The binder covers a mostly helical surface on a transcription regulator from Paucilactobacillus suebicus: one long helix, with nonpolar side chains set among charged and polar ones, and a neighbouring helix end that carries a tryptophan. The binder is an 80-residue helical minibinder. All structures and effects described here are computed by a structural model, plausible but not verified by experiment.

Target sequence: MNKYSKEITMADQYVNDIFDELSMFISQDGIQDDEKIWAANHVDDPQLKEIIAHLSTTDIKVMVQLAWDDSYHAKQLPSLTGVSQATVSRVLTKLEKYDVAYKYRDTKNNKEVLVRLTDKGRELAVVHTKLDQALLKQAQEVMQKYSRDDLAKFVSMLHDIRQIRAK

Starting binder, the first lead: DDYLVERMMEIFQEYNPDQAEEYGKIFEAVMEGGDFDEEELTKLIEFLEELLEDDKLTEEQRKYVRQARLFVRYELEKQQ

The binder's fourth helix lies across target Trp68, Val126 and Thr129, while its first helix meets target Gln133, Leu136, Lys137 and Gln140. Every mutation is made in the binder, on the current lead.

## Mutant 1: position 3

The Tyr3 to Phe mutant's predicted grip is no tighter or looser than before. In the first helix, Phe3 still rests against target Leu136 and Gln140 but leaves Lys137, as does binder Glu6. The hydroxyl appears dispensable, and the lead stays.

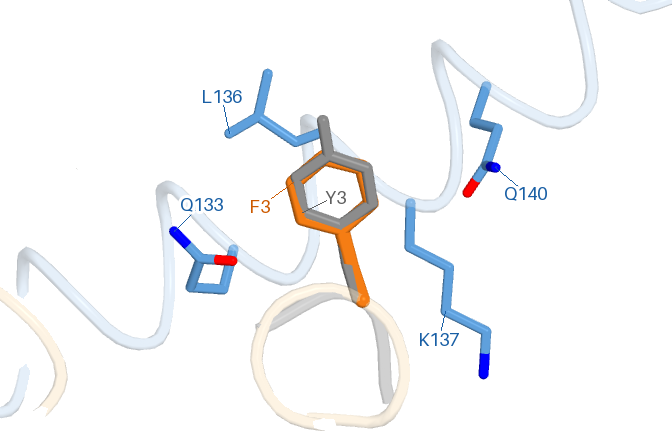
Tyr3 to Phe beside target Leu136, Lys137 and Gln140, with the old side chain gray, the new one orange and target residues blue. Dashes in these pictures mark polar contacts in a single prediction; only those that persist from model to model count as bonds in the text.

## Mutant 2: position 6

Glu6 to Ala, compared with the current lead, is predicted to preserve affinity. The salt bridge to target Lys137 goes, while binder Tyr3 gains a hydrogen bond to target Gln140 and binder Phe71 reaches target Gln133. Either these compensate or the ion pair is worth little. Glu6 stays.

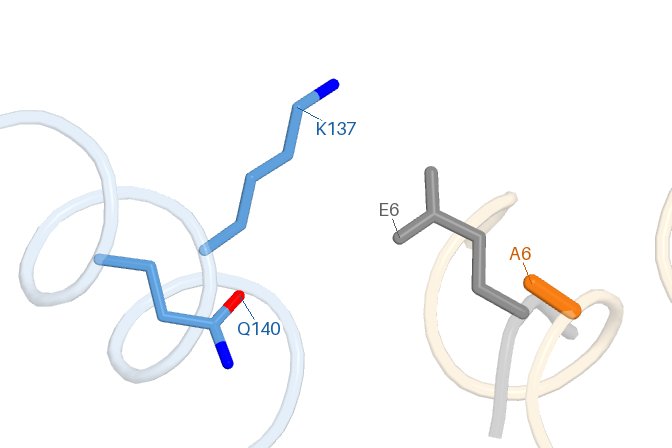
Glu6 to Ala, with target Lys137 and Gln140.

## Mutant 3: positions 67 and 73

With Gln67 to His and Arg73 to Phe, the model suggests a worse binder and cannot place it reliably. In the lead's fourth helix, Gln67 lies against target Trp68 and Thr129 and hydrogen-bonds to Gln133, while Arg73 pairs with target Asp70. Phenylalanine cannot replace that charge, and histidine may not fit, but either could be responsible. Both are dropped.

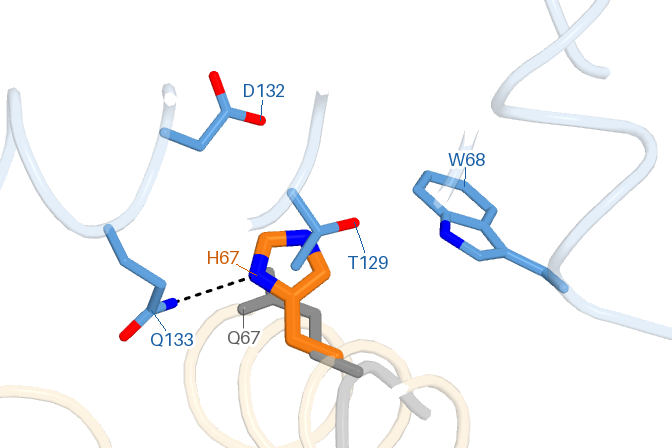
Gln67 to His, with target Trp68, Thr129 and Gln133.

## Mutant 4: position 71

Phe71 to Leu gives a much tighter predicted grip. Leucine, in the fourth helix, touches the same target residues as the ring: Val126, Thr129 and Lys130. Binder Gln67 gains a hydrogen bond to target Asp132, while the Glu6 salt bridge and binder Arg69's hydrogen bond to the target Trp68 backbone lapse. Those exchanges hardly explain so large a gain; perhaps a smaller, still nonpolar side chain lets the helices seat better. This becomes the lead.

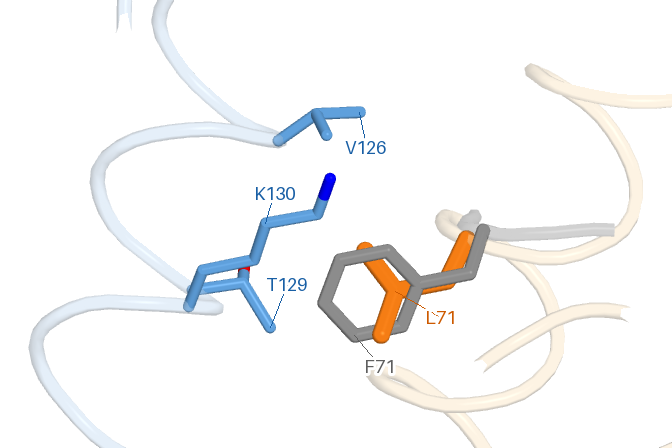
Phe71 to Leu, with target Val126, Thr129 and Lys130.

## Mutant 5: positions 1 and 70

Asp1 to Ser with Leu70 to Phe is predicted to enhance affinity. At the N-terminus, a backbone hydrogen bond to target Lys137 fades to a glancing contact. Phe70 keeps target Ala67, Ala125 and Val126 and trades Trp68 for Arg122. Binder Glu6 and Arg69 form salt bridges with target Lys137 and Asp69, though binder Gln67 and Leu71 shed some contacts. The target's small alanines plausibly leave room for a ring, but neither mutation is tested alone. Both are carried forward.

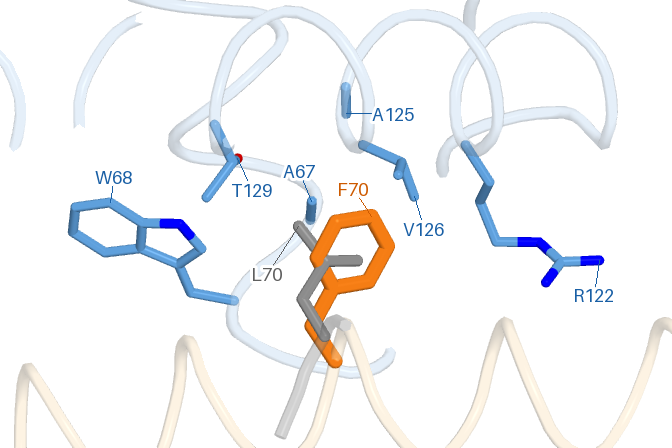
Leu70 to Phe, with target Ala67, Trp68, Arg122, Ala125 and Val126.

## Mutant 6: positions 2 and 7

The Asp2 to Asn, Arg7 to Pro mutant looks like a worse binder in the model. Both original residues only brush the target, yet the pose shifts. Despite new salt bridges elsewhere, binder Tyr3, Glu6 and Gln67 lose their links to target Gln140, Lys137 and Gln133, respectively. Proline, lacking a backbone NH, may distort the first helix, though Asn2 could contribute. Neither is kept.

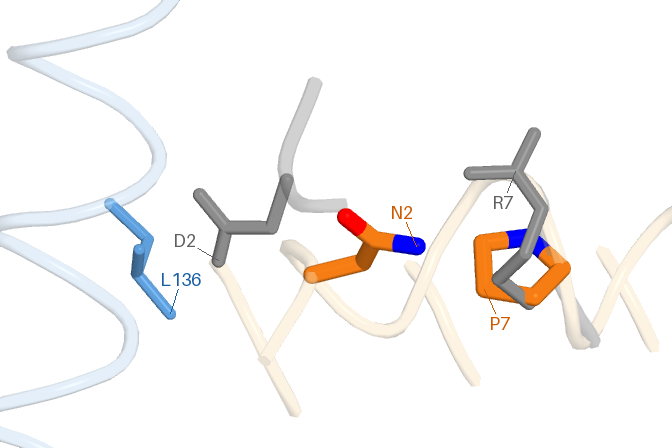
Asp2 to Asn and Arg7 to Pro, with target Leu136 and the old binder laid onto the new pose.

## Mutant 7: positions 4, 67 and 70

Leu4 to Trp, Gln67 to Tyr and Phe70 to Asp together give a far looser predicted grip, with no trustworthy placement. In the lead, Leu4 and Gln67 both engage target Gln133, where larger rings may crowd. Aspartate at 70 would put a charge against the nonpolar patch around target Val126. Any of these could do the damage, and all are discarded.

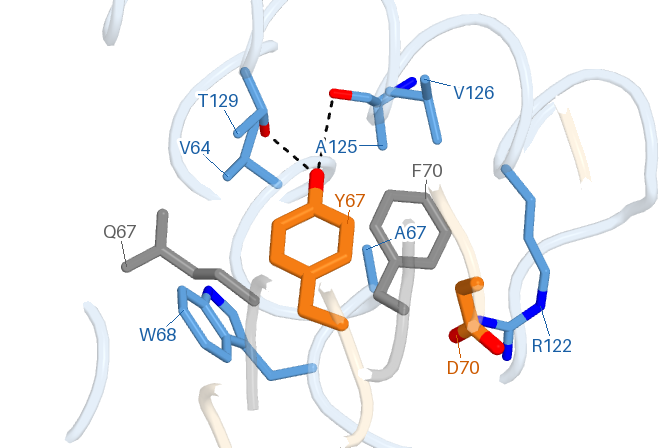
Gln67 to Tyr and Phe70 to Asp, with target Ala67, Trp68, Ala125 and Val126.

## Mutant 8: position 74

Tyr74 to Phe is expected to preserve affinity. Either ring, projecting from the fourth helix, lies against target Arg122, Glu123 and Val126, so the hydroxyl seems to add little. The lead keeps tyrosine.

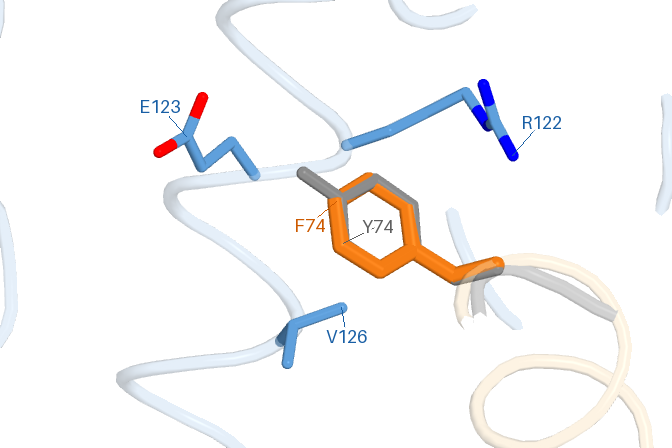
Tyr74 to Phe, with target Arg122, Glu123 and Val126.

## Mutant 9: position 5

The Val5 to Thr mutant is modelled as a better binder and becomes the lead. Neither side chain makes lasting contact with the target. However, binder Asp2 now settles against target Gln133, and binder Tyr3 forms a backbone-to-backbone hydrogen bond with it. The effect is presumably indirect, through how the start of the first helix sits.

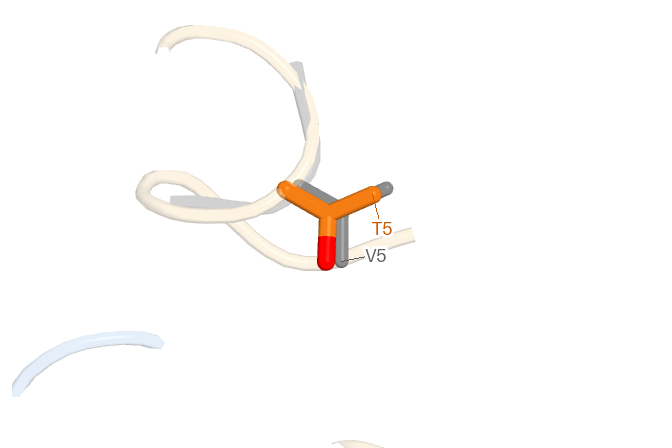
Val5 to Thr, with no target residue near enough to draw.

## Mutant 10: positions 3, 6 and 31

Tyr3 to His, Glu6 to Tyr and Met31 to Tyr loosen the predicted grip greatly. His3 retains only target Leu136, losing Lys137, Gln140 and the backbone bond to Gln133. Tyr6 abandons target Lys137. In the second helix, Tyr31 still touches target Lys130 and Gln133 but loses its backbone bond to the lysine. Since removing Glu6 was tolerated earlier, the lost salt bridge is unlikely to be the whole explanation. The lead stands.

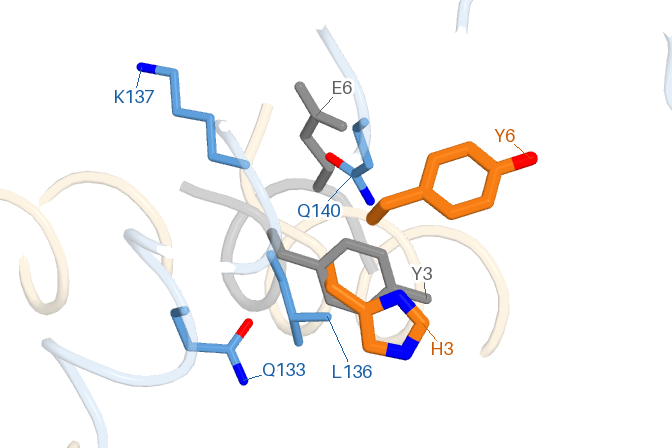
Tyr3 to His and Glu6 to Tyr, with target Gln133, Leu136, Lys137 and Gln140.

## Mutant 11: position 69

Arg69 to Tyr is predicted to reduce affinity. The arginine pairs with target Asp69, whereas tyrosine finds no stable partner. Binder Arg66 takes over the aspartate but leaves target Trp68, and binder Met31 loses its backbone bond to target Lys130. A positive charge seems useful facing this acidic loop, and Arg69 stays.

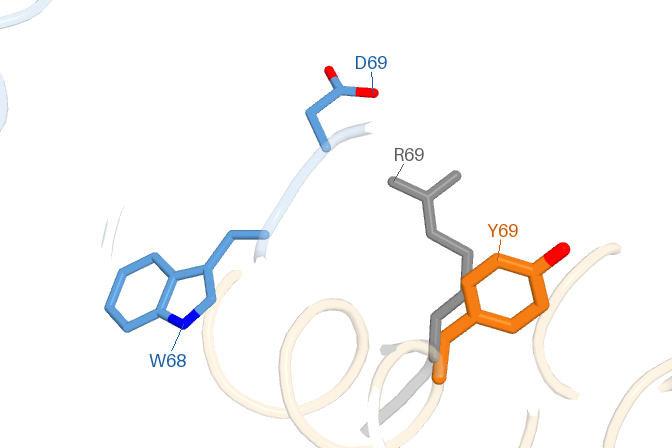
Binder Arg69 to Tyr, with target Trp68 and Asp69.

## Mutant 12: position 33

The Gly33 to Asn mutant looks neither better nor worse in the model. From a loop where glycine made no steady contact, Asn33 hydrogen-bonds to target Lys130, and binder Arg69 regains the target Trp68 backbone. Meanwhile binder Met31 gives up its bond to target Lys130 and its contact with Gln133. This seems an even trade, and the lead is unchanged.

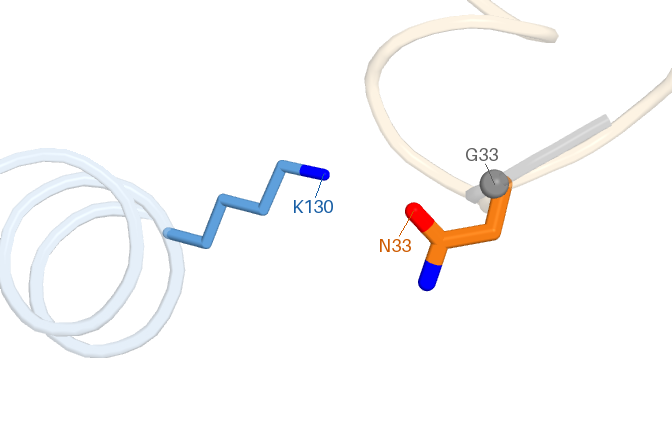
Gly33 to Asn, with target Lys130.

## Mutant 13: positions 31 and 71

Met31 to Tyr with Leu71 to Gln leaves the predicted grip far looser. Tyr31 now only grazes target Lys130 and Gln133, and Gln71 likewise Val126 and Thr129. Backbone bonds from binder Tyr3 and Val30 to the target also go. A polar amide probably suits the valine poorly, but Tyr31 has now appeared in two much weaker predictions, so the blame cannot be divided. Both are rejected.

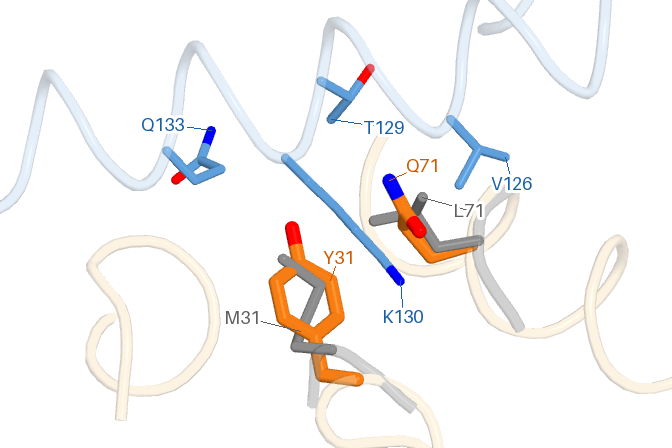
Met31 to Tyr and Leu71 to Gln, with target Val126, Thr129, Lys130 and Gln133.

## Mutant 14: positions 33, 34 and 66

Gly33 to Asn, Gly34 to Thr and Arg66 to Lys are together predicted to enhance affinity. Asn33 brings the same exchanges as before, and Thr34 stays clear of the target. Lys66, in the fourth helix, keeps arginine's contact with target Trp68 and adds a salt bridge to Asp69. Since Asn33 alone was neutral, the gain likely needs Lys66, Thr34 or both, the latter perhaps by stiffening the loop. All three enter the lead.

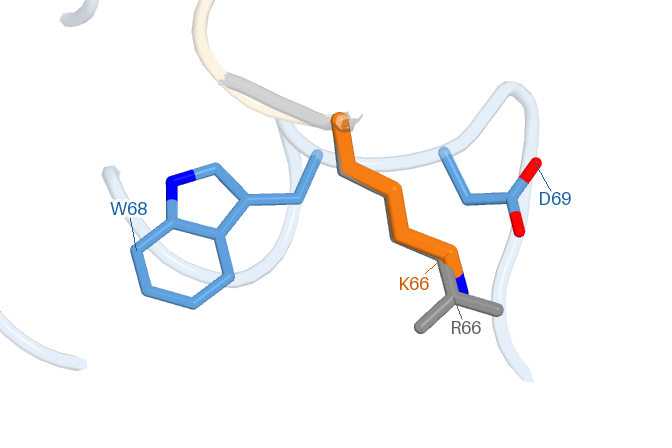
Arg66 to Lys, with target Trp68 and Asp69.

## Mutant 15: positions 7, 30 and 31

With Arg7 to Lys, Val30 to Lys and Met31 to His, the model shows a far worse binder. Position 7 loses only a faint touch on target Gln140. Target Lys130, however, loses the backbone bond from binder residue 30, the packing from 31 and the hydrogen bond from Asn33. Charge repulsion from the new lysine at 30 may contribute, as may losing methionine's flexible nonpolar chain. None is kept.

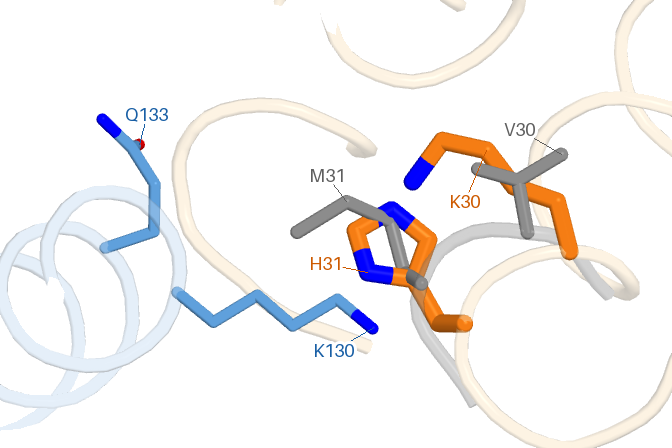
Val30 to Lys and Met31 to His, with target Lys130 and Gln133.

## Mutant 16: positions 3, 4 and 77

Tyr3 to Ile, Leu4 to Gln and Glu77 to Asp give a looser predicted grip. All three keep their partners, including the salt bridge from 77 to target Arg122, so their own contacts do not explain it. Elsewhere, binder Glu6 and Lys66 stop packing against target Lys137 and Trp68, and binder Gln67 loses its hydrogen bond to target Gln133, hinting at a subtle shift. The lead stands.

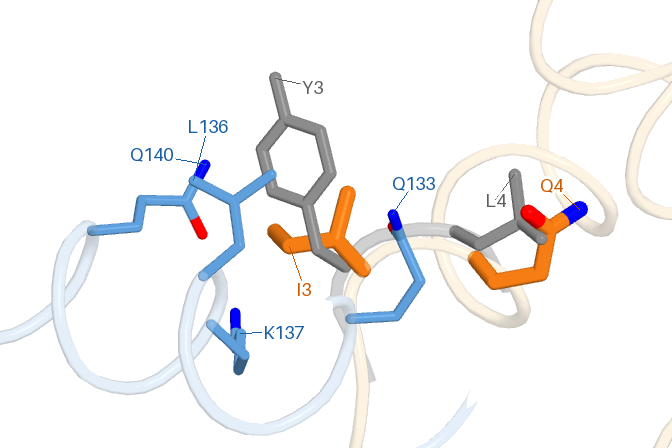
Tyr3 to Ile and Leu4 to Gln, with target Gln133, Leu136, Lys137 and Gln140.

## The resulting design

The best design is mutant 14, predicted to bind far better than the start, with a confidently modelled interface. It carries Ser1, Thr5, Asn33, Thr34, Lys66, Phe70 and Leu71.

Final binder: SDYLTERMMEIFQEYNPDQAEEYGKIFEAVMENTDFDEEELTKLIEFLEELLEDDKLTEEQRKYVKQARFLVRYELEKQQ

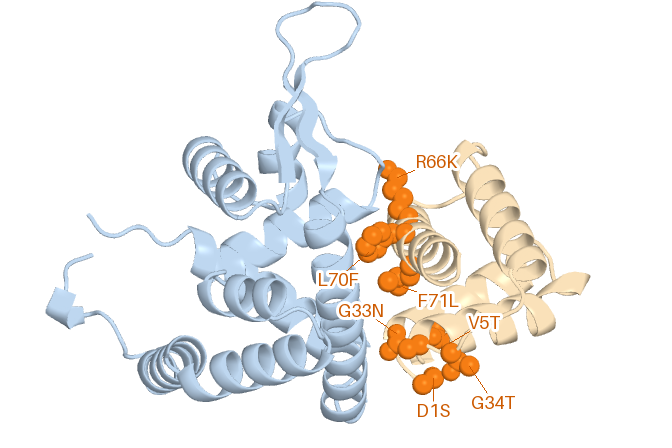
The final complex, with the target pale blue, the binder pale orange and side chains that differ from the start as orange spheres.

## What this target wants

The predictions favor a nonpolar centre on the binder's fourth helix, around target Val126. Leucine rather than phenylalanine at 71 is the clearest single gain, with phenylalanine at 70 and either tyrosine or phenylalanine at 74. Around that centre they favor complementary charges: binder Lys66, Arg69 and Arg73 facing target Asp69 and Asp70, and binder Glu77 facing target Arg122. Binder Gln67 links target Trp68 and Gln133.

On the first helix, the model favors tyrosine or phenylalanine at 3 against target Leu136, leucine at 4 beside target Gln133, and threonine at 5, while the Glu6 salt bridge appears optional. Binder Val30, Met31 and Asn33 gather around target Lys130.

The predictions disfavor removing the charge at binder position 69. More tentatively, because these mutations come only in combinations, they disfavor polar or charged residues at 70 and 71, rings at 31 and 67, lysine at 30 and proline within the first helix.